# Fitting a minibinder to a tyrosine-rich surface

A tryptophan lies on a strand of this target, in a site rich in tyrosines, lysines and arginines. The target is listed as "Flagellin, PadR, transcription factor, DNA.8A", and the sequence may be one domain of it.

Target: MRKDIPLHQYPKDVQIATHMIGLNYKRPYIRHGRRYYKPYRNYFCSALSGPDYETLRKMEKKGYVVSGKPGEKGIYFWMTREGLDWLGEKIRIRIHDPRD

Starting minibinder, 87 residues: GELPVEEMSPAELIRAALDLDNEKVPEAGREGRSPSPETERRIERLFAAMAAADFDPDEETYDVAGFGAVMSLDEVRELVRELRALQ

Structure prediction before any mutation:
């Protein structure tokens, strides 16, 4: 299910999380039959309302993301280690710590 | 320090833009700031060009023609300048 499902068919929280870490642009690599990914980005800027915002706030309550100060254009979120582990379980990828 | 954008190779420019995007944009975002709309559009174009070119940030390898069809190197240089200046 997880490995064979196109990204657009995953739940919205998974879709946003994959976008945050660049998985919609770069594929994971394979080693010994396992899939691995090292994120080269880790952020998402959401409007201060709407379905993306609501989803990200729910993820924040679960500890999967943290947010910055609200600004005029929106609010930034980024994945925590716990969030990366949660995402990895959902899509069956071992997600390394992001690039510094 | 930093190399002038005019002295950087294509792969160095693209990598620098990616590193700056991941460093500077979230740094500003923590404080409630964001890049200009033009800079945001250039960032989106960068990711589209990376996808079209299969750019590997760890190896700095890519389909040069595929990238150039989406984003010119002059545009990447401008993005690097904008991100270096982002507060």
């Amino acid at each position: 299910m997880r490995k064979d499902i196109p990204l657009h068919q995953y739940p919205k929280d998974v879709q946003i999380a994959t976008h945050m870490i660049g998985l919609n642009y770069k594929r994971p690599y394979i080693r010994h039959g396992r899939r691995y990914y090292k994120p080269y980005r880790n952020y998402f800027c959401s409007a201060l309302s709407g379905p993306d915002y609501e989803t990200l706030r729910k993820m924040e309550k679960k500890g999967y993301v943290v947010s910055g100060k609200p600004g005029e254009k929106g609010i930034y979120f980024w994945m925590t280690r716990e969030g990366l582990d949660w995402l990895g379980e959902k899509i069956r990828i071992r997600i390394h710590d992001p690039r510094d | 320090g930093e190399l002038p954008v005019e002295e950087m190779s294509p792969a160095e420019l693209i990598r620098a833009a990616l590193d700056l995007d991941n460093e500077k944009v979230p740094e500003a975002g923590r404080e409630g700031r964001s890049p200009s709309p033009e800079t945001e559009r250039r960032i989106e174009r960068l990711f589209a060009a990376m996808a079209a070119a299969d750019f590997d940030p760890d190896e700095e390898t890519y389909d040069v023609a595929g990238f150039g069809a989406v984003m010119s190197l002059d545009e990447v240089r401008e993005l690097v300048r904008e991100l270096r200046a982002l507060q």

Every structure and binding outcome here is predicted, not measured. Each variant is made from the best design so far, the reference, and compared with it. Substitutions are always in the binder, and target residues are marked as such.

## The two helices and their loops

Q: Binder Phe47 rests against target Tyr25, Tyr40 and Arg41, and Ala51 grazes that Tyr25. Evaluate aspartate in place of Phe47 and tryptophan in place of Ala51: better binder, worse, or equivalent?

A: Far worse, by prediction, with no reliable placement. Trading an aromatic ring for a charge may spoil the packing, or tryptophan may crowd it.

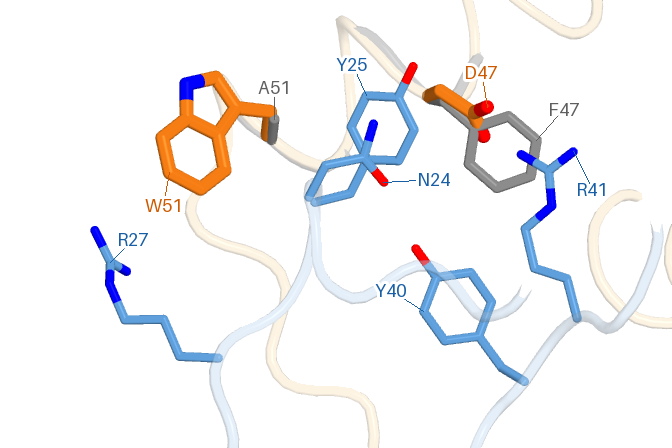
Asp47 and Trp51 overlaid on the reference near target Tyr25 and Tyr40, with old side chains gray, new ones orange and the target blue. Dashes in these pictures mark polar contacts in a single prediction; only those that persist from model to model count as bonds in the text.

Q: Binder Asp21 hydrogen-bonds to target Tyr43, and Ser34 meets target Tyr76. Does threonine in place of Asp21, with glutamate in place of Ser34, weaken or strengthen the association?

A: It weakens it in the model. Thr21 still touches the tyrosine but loses the hydrogen bond, and Glu34 only skims the target. Either could matter.

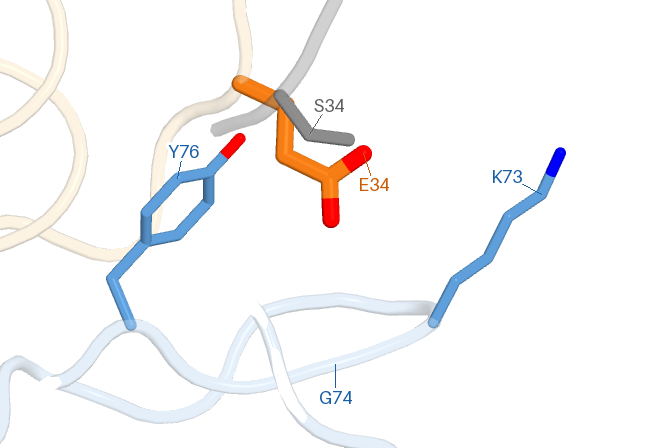
Glutamate in place of Ser34, near target Lys73 and Tyr76.

Q: Binder Arg30 lies against target Trp78 and bonds backbone to backbone with target Lys69, while Asp58 pairs with target Arg99. Would glutamine in place of Arg30 and glutamate in place of Asp58 compromise the hold?

A: Yes, severely, the prediction suggests. No dependable complex forms. Glutamate preserves the charge, so its longer reach or the missing arginine may be responsible.

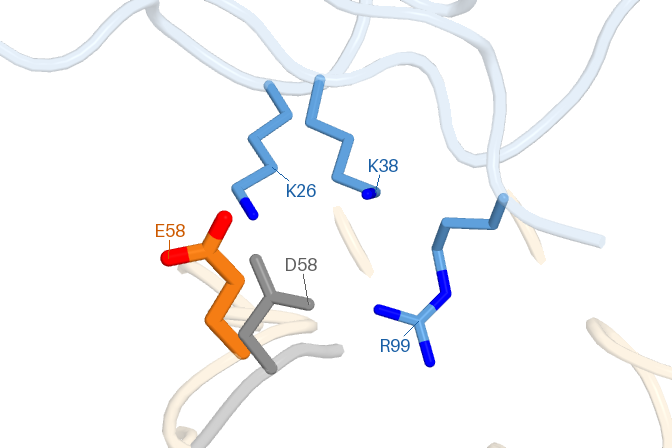
Glu58 overlaid on the reference near target Lys26 and Arg99.

Q: Binder Pro37 brushes target Lys73. True or false: with threonine in place of Pro37, and leucine in place of Arg30 beside target Trp78, the binder falls behind the reference.

A: True, it is predicted to bind less well. Leu30 finds no lasting partner and neighboring contacts lapse, probably outweighing new ones such as binder Lys24's bond to target Tyr43.

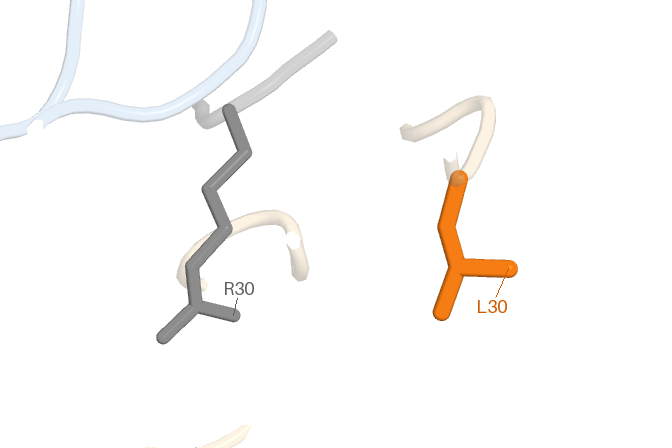
Leucine in place of Arg30, with no target residue close enough to draw.

Q: Binder Ser34 touches target Tyr76, and Asp54 forms a salt bridge with target Arg27. Would binding be better or worse with alanine in place of Ser34 and proline in place of Asp54?

A: Much worse, as computed, with the binder's position uncertain. Proline removes a charge and may distort the loop, though its effect is not isolated.

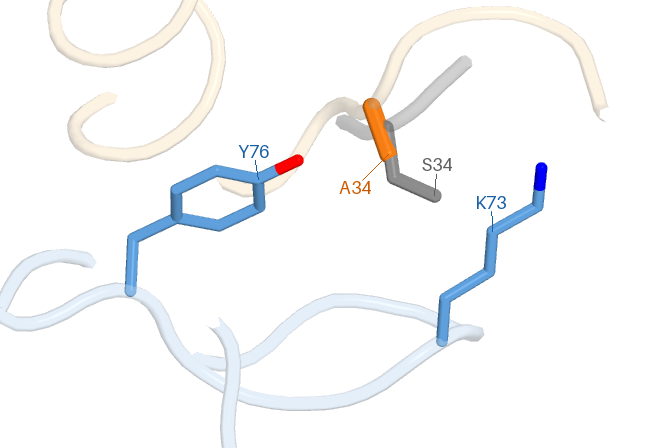
Alanine in place of Ser34, near target Lys73 and Tyr76.

Q: Binder Leu18 leans on target Tyr40, and Asp19 grazes target Arg99. Evaluate phenylalanine in place of Leu18 and tyrosine in place of Asp19: better, worse, or equivalent?

A: Worse in the prediction, which cannot place the binder reliably. Added bulk, or losing an acid near an arginine, might explain it.

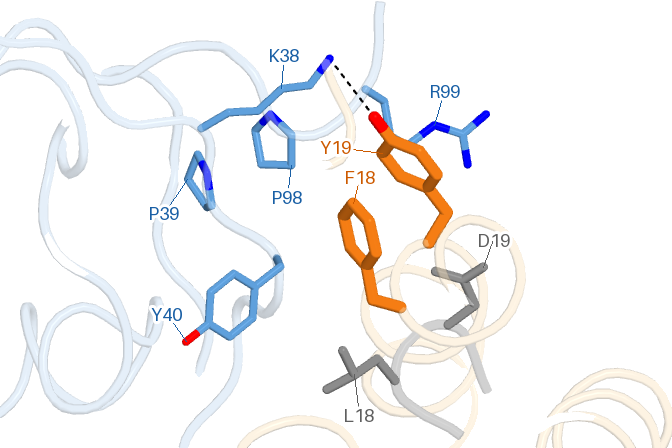
Phe18 and Tyr19 near target Tyr40 and Arg99.

Q: Binder Asn22 contacts target Arg41 and bonds to target Asn42's backbone, while Ala51 skims target Tyr25. Does glutamine in place of Asn22, with glycine in place of Ala51, weaken or strengthen the association?

A: It strengthens the predicted association, and this variant becomes the reference. Gln22 reaches target Arg99's backbone, and binder Glu44 bonds to target Tyr25, although binder Glu40 loses its bridge to target Lys73. The longer amide may help, but glycine could contribute.

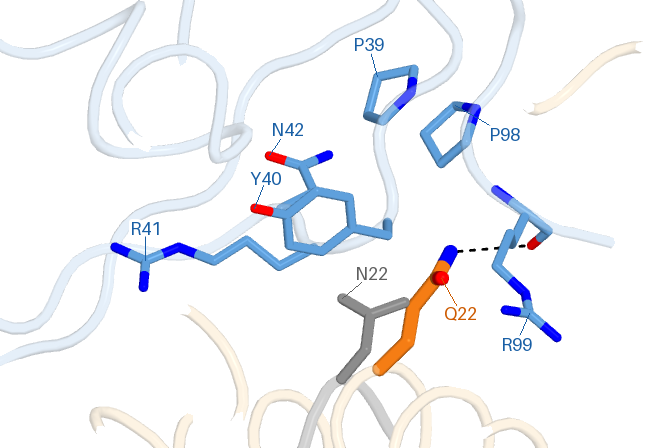
Glutamine in place of Asn22, near target Asn42 and Arg99.

## Helix 1 at the aromatic strands

Q: Binder Val25 nestles against target Tyr43 and Tyr76, and Gly32 skims the target loop around Pro70. Would tryptophan in place of Val25 and threonine in place of Gly32 compromise the hold?

A: Yes, greatly, in the model, and no clear arrangement emerges. Tryptophan may be too large, or the loop may need glycine's flexibility.

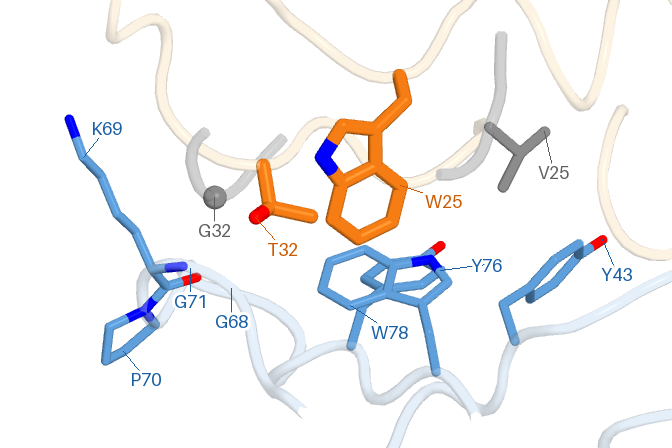
Trp25 and Thr32 overlaid on the reference near target Tyr43, Pro70 and Tyr76.

Q: Binder Pro26 touches target Tyr43, and Arg30 engages target Lys69 and Trp78. True or false: glycine in place of Pro26 and isoleucine in place of Arg30 make a poorer binder.

A: True, by prediction. Ile30 keeps both contacts, but Gly26 leaves the tyrosine and binder Ser34 leaves target Tyr76, suggesting that thinner packing is the cost.

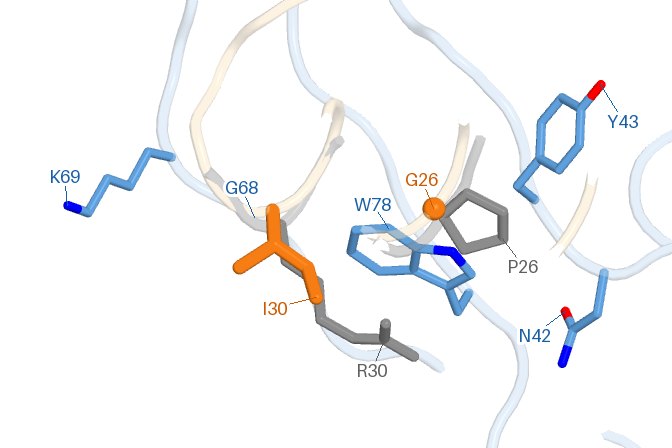
Gly26 and Ile30 near target Tyr43, Lys69 and Trp78.

## Around target Tyr25 and Lys26

Q: Binder Ala48 sits against target Tyr25, and Pro57 now only grazes target Lys26. Would binding be better or worse with serine in place of Ala48 and phenylalanine in place of Pro57?

A: Far worse binding is expected, with no trustworthy placement. Serine may suit the ring less well, or the loop may loosen without proline.

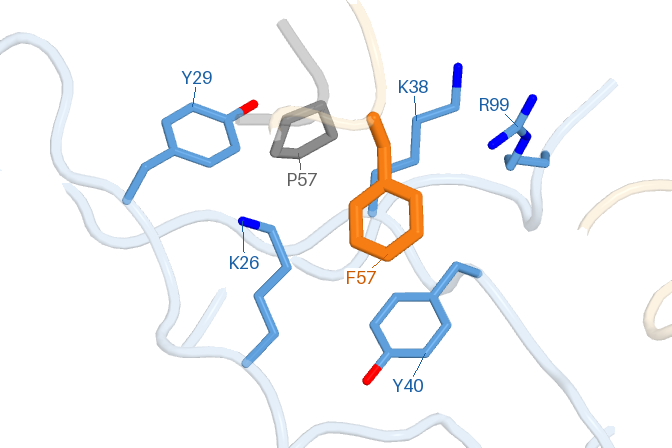
Phe57 overlaid on the reference near target Lys26, Tyr29 and Tyr40.

Q: Binder Glu44 bonds to target Tyr25 and pairs with target Arg41. Evaluate lysine in place of Glu44, with glutamine in place of Pro57 near target Lys26: better, worse, or equivalent?

A: Much worse, as modelled, and the complex is uncertain. Lysine could repel the arginine, though this variant also gives up the proline.

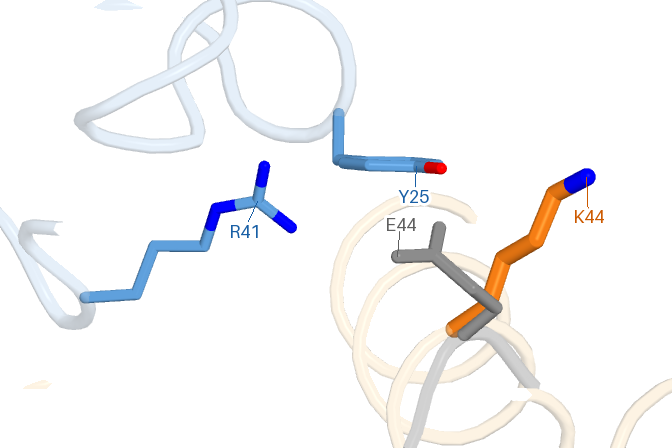
Lys44 overlaid on the reference near target Tyr25 and Arg41.

Q: Binder Val25 meets target Tyr43 and Tyr76, and Ala48 meets target Tyr25. Does serine in place of Val25, with glutamine in place of Ala48, weaken or strengthen the association?

A: It sharply weakens the computed association, leaving no convincing fit. Both substitutions put polar groups where nonpolar ones probably suit the rings better.

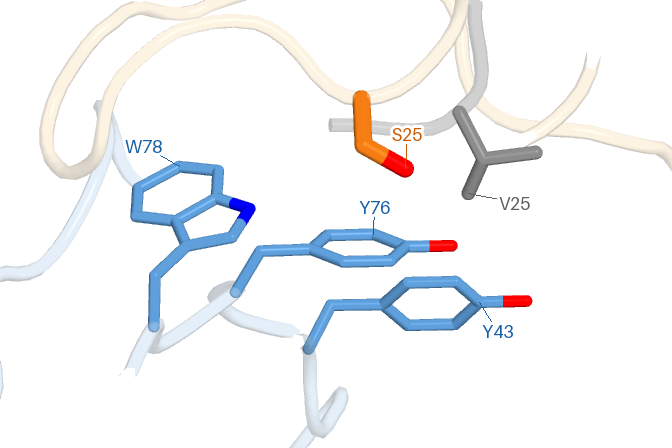
Ser25 overlaid on the reference near target Tyr43 and Tyr76.

## Beside target Trp78

Q: Binder Gly29 lightly touches target Gly68, Lys69, Tyr76 and Trp78, and Arg30 lies on that tryptophan. Would aspartate in place of Gly29 and phenylalanine in place of Arg30 compromise the hold?

A: Yes, the predicted loss is large, and the binder has no settled position. There may be no room for aspartate, or phenylalanine may fit poorly.

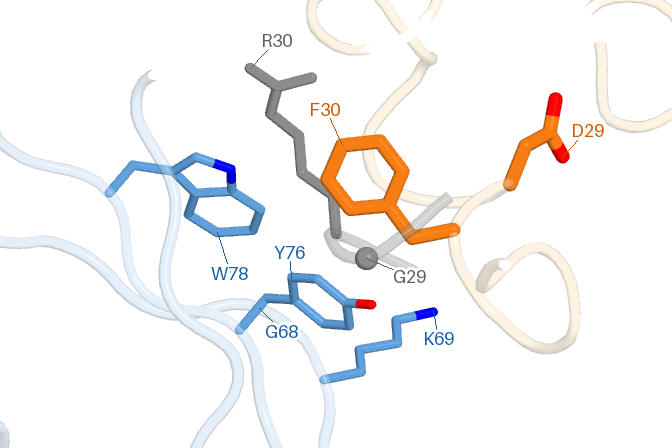
Asp29 and Phe30 overlaid on the reference near target Lys69 and Trp78.

Q: Binder Val25 and Pro26 both contact target Tyr43, and the valine also meets target Tyr76. True or false: with isoleucine in place of Val25 and histidine in place of Pro26, the binder falls behind.

A: False; it is predicted to bind better and becomes the reference. Ile25 keeps both tyrosines, while His26 adds target Trp78 and a hydrogen bond to target Asn42's backbone. Binder Gly29 gains a backbone bond to target Lys69. Fuller packing and the added bonds plausibly share the credit.

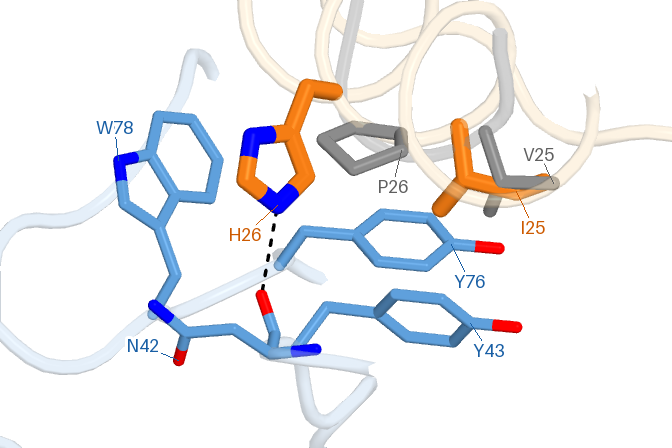
Ile25 and His26 near target Asn42, Tyr43, Tyr76 and Trp78.

## The rim of the interface

Q: Binder Ala28 has no regular partner, and Phe55's backbone bonds to target Lys26. Would binding be better or worse with leucine in place of Ala28 and histidine in place of Phe55?

A: Better, the model indicates, and both are carried forward. Leu28 stays free and His55 only brushes the lysine, which now bonds to the backbones of binder Met50 and Ala53. Binder Leu18 regains target Tyr40, while His26 leaves target Tyr43. The benefit may come indirectly, from the loop resettling.

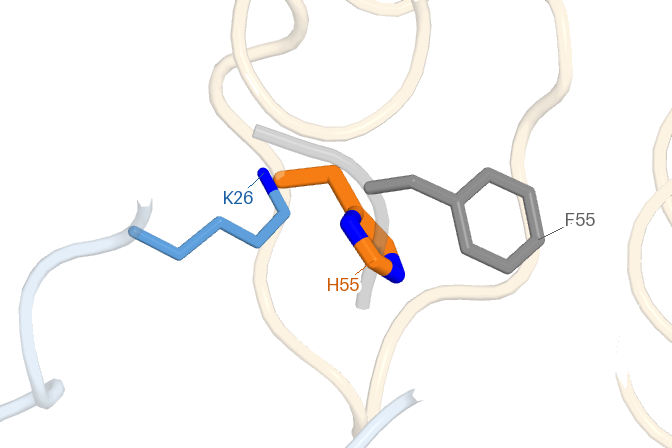
Histidine in place of Phe55, near target Lys26.

Q: Binder Asp54 and Glu59 have no consistent partners in this reference. Evaluate glycine in place of Asp54 and aspartate in place of Glu59: better, worse, or equivalent?

A: About equivalent by prediction, so the reference stays. Gly54 grazes target Lys26 and Asp59 remains free, so presumably little is at stake.

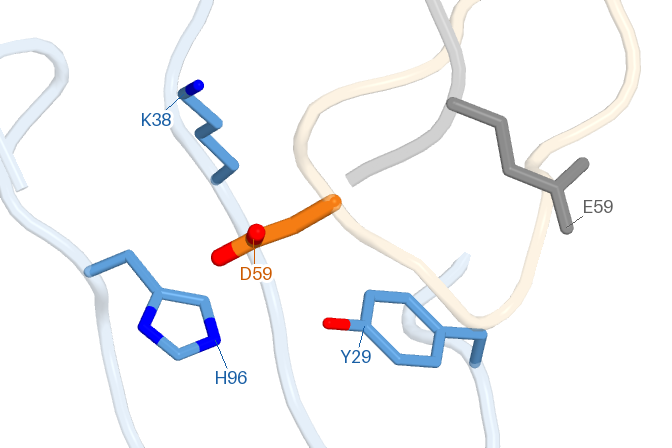
Aspartate in place of Glu59, with target Tyr29, Lys38 and His96.

Q: Neither Glu38 nor Glu59 of the binder steadily meets the target. Does arginine in place of Glu38, with aspartate in place of Glu59, weaken or strengthen the association?

A: Neither, as computed, and the reference stands. Both remain unengaged. Target Lys38 pairs with binder Glu60 but also nears the positive binder Arg15, effects that may cancel.

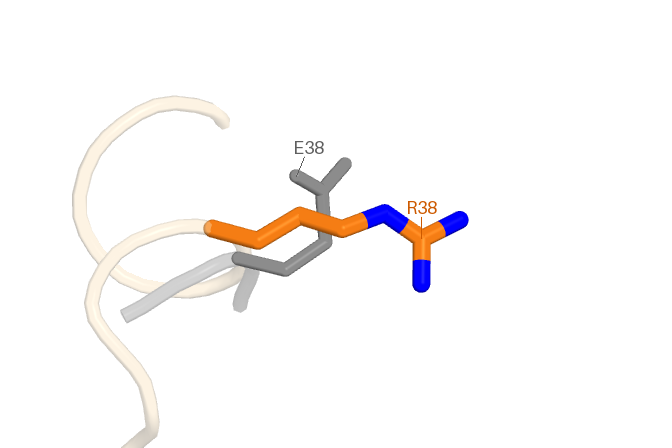
Arginine in place of Glu38, with no target residue close enough to draw.

Q: Binder Leu18 rests on target Tyr40, and Glu31 skims target Lys69. Would phenylalanine in place of Leu18 and aspartate in place of Glu31 compromise the hold?

A: Unlikely; the predicted hold is similar, and the reference stays. Phe18 keeps the tyrosine contact, though binder Pro35 loses its bond to target Lys73. This hints that Tyr19 is the trouble in the earlier Phe18 variant, although the backgrounds differ.

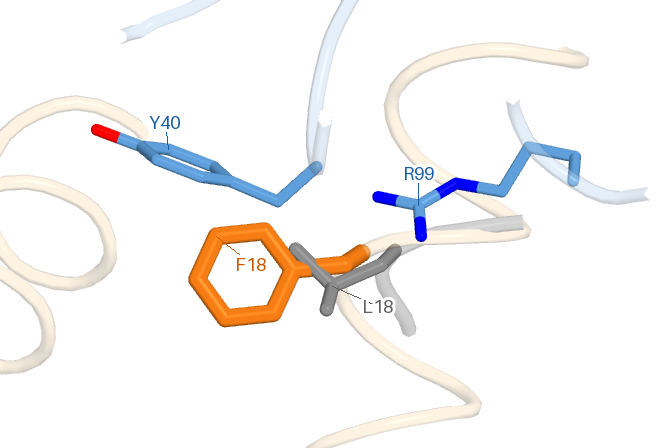
Phenylalanine in place of Leu18, near target Tyr40 and Arg99.

## The whole interface

The best design carries Gln22, Ile25, His26, Leu28, Gly51 and His55. It is predicted to bind far better than the start, with a confidently modelled interface.

Final sequence: GELPVEEMSPAELIRAALDLDQEKIHELGREGRSPSPETERRIERLFAAMGAADHDPDEETYDVAGFGAVMSLDEVRELVRELRALQ

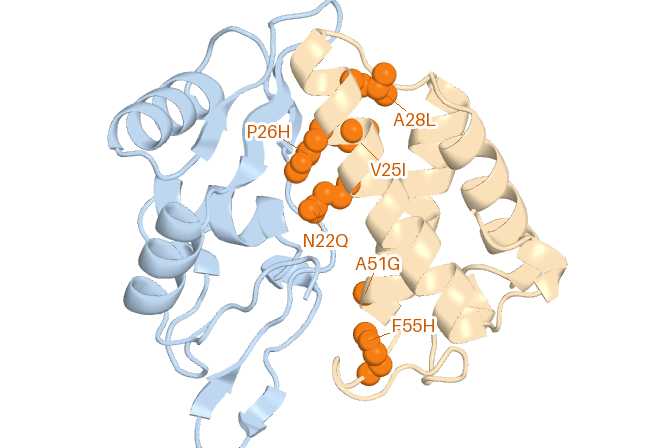
The final complex, with the target pale blue, the binder pale orange and substituted side chains as orange spheres.

The predictions favor nonpolar cover for the target's rings: leucine or phenylalanine at binder position 18 on target Tyr40, a medium branched side chain at 25 on target Tyr43 and Tyr76, and binder Phe47 and Met50 around target Tyr40. They also favor hydrogen bonds from binder Asp21 to target Tyr43, and from binder Gln22 and His26 to target Asn42's backbone. Binder His26 and Arg30 cover target Trp78, while the binder's backbone holds target Lys26 and Lys69.

They disfavor variants with a very bulky or small polar residue at binder position 25, a reversed charge at 44, or replacements for Gly29, Arg30, Phe47, Ala48 or Pro57. Because the substitutions come in pairs, each single-position preference remains an inference.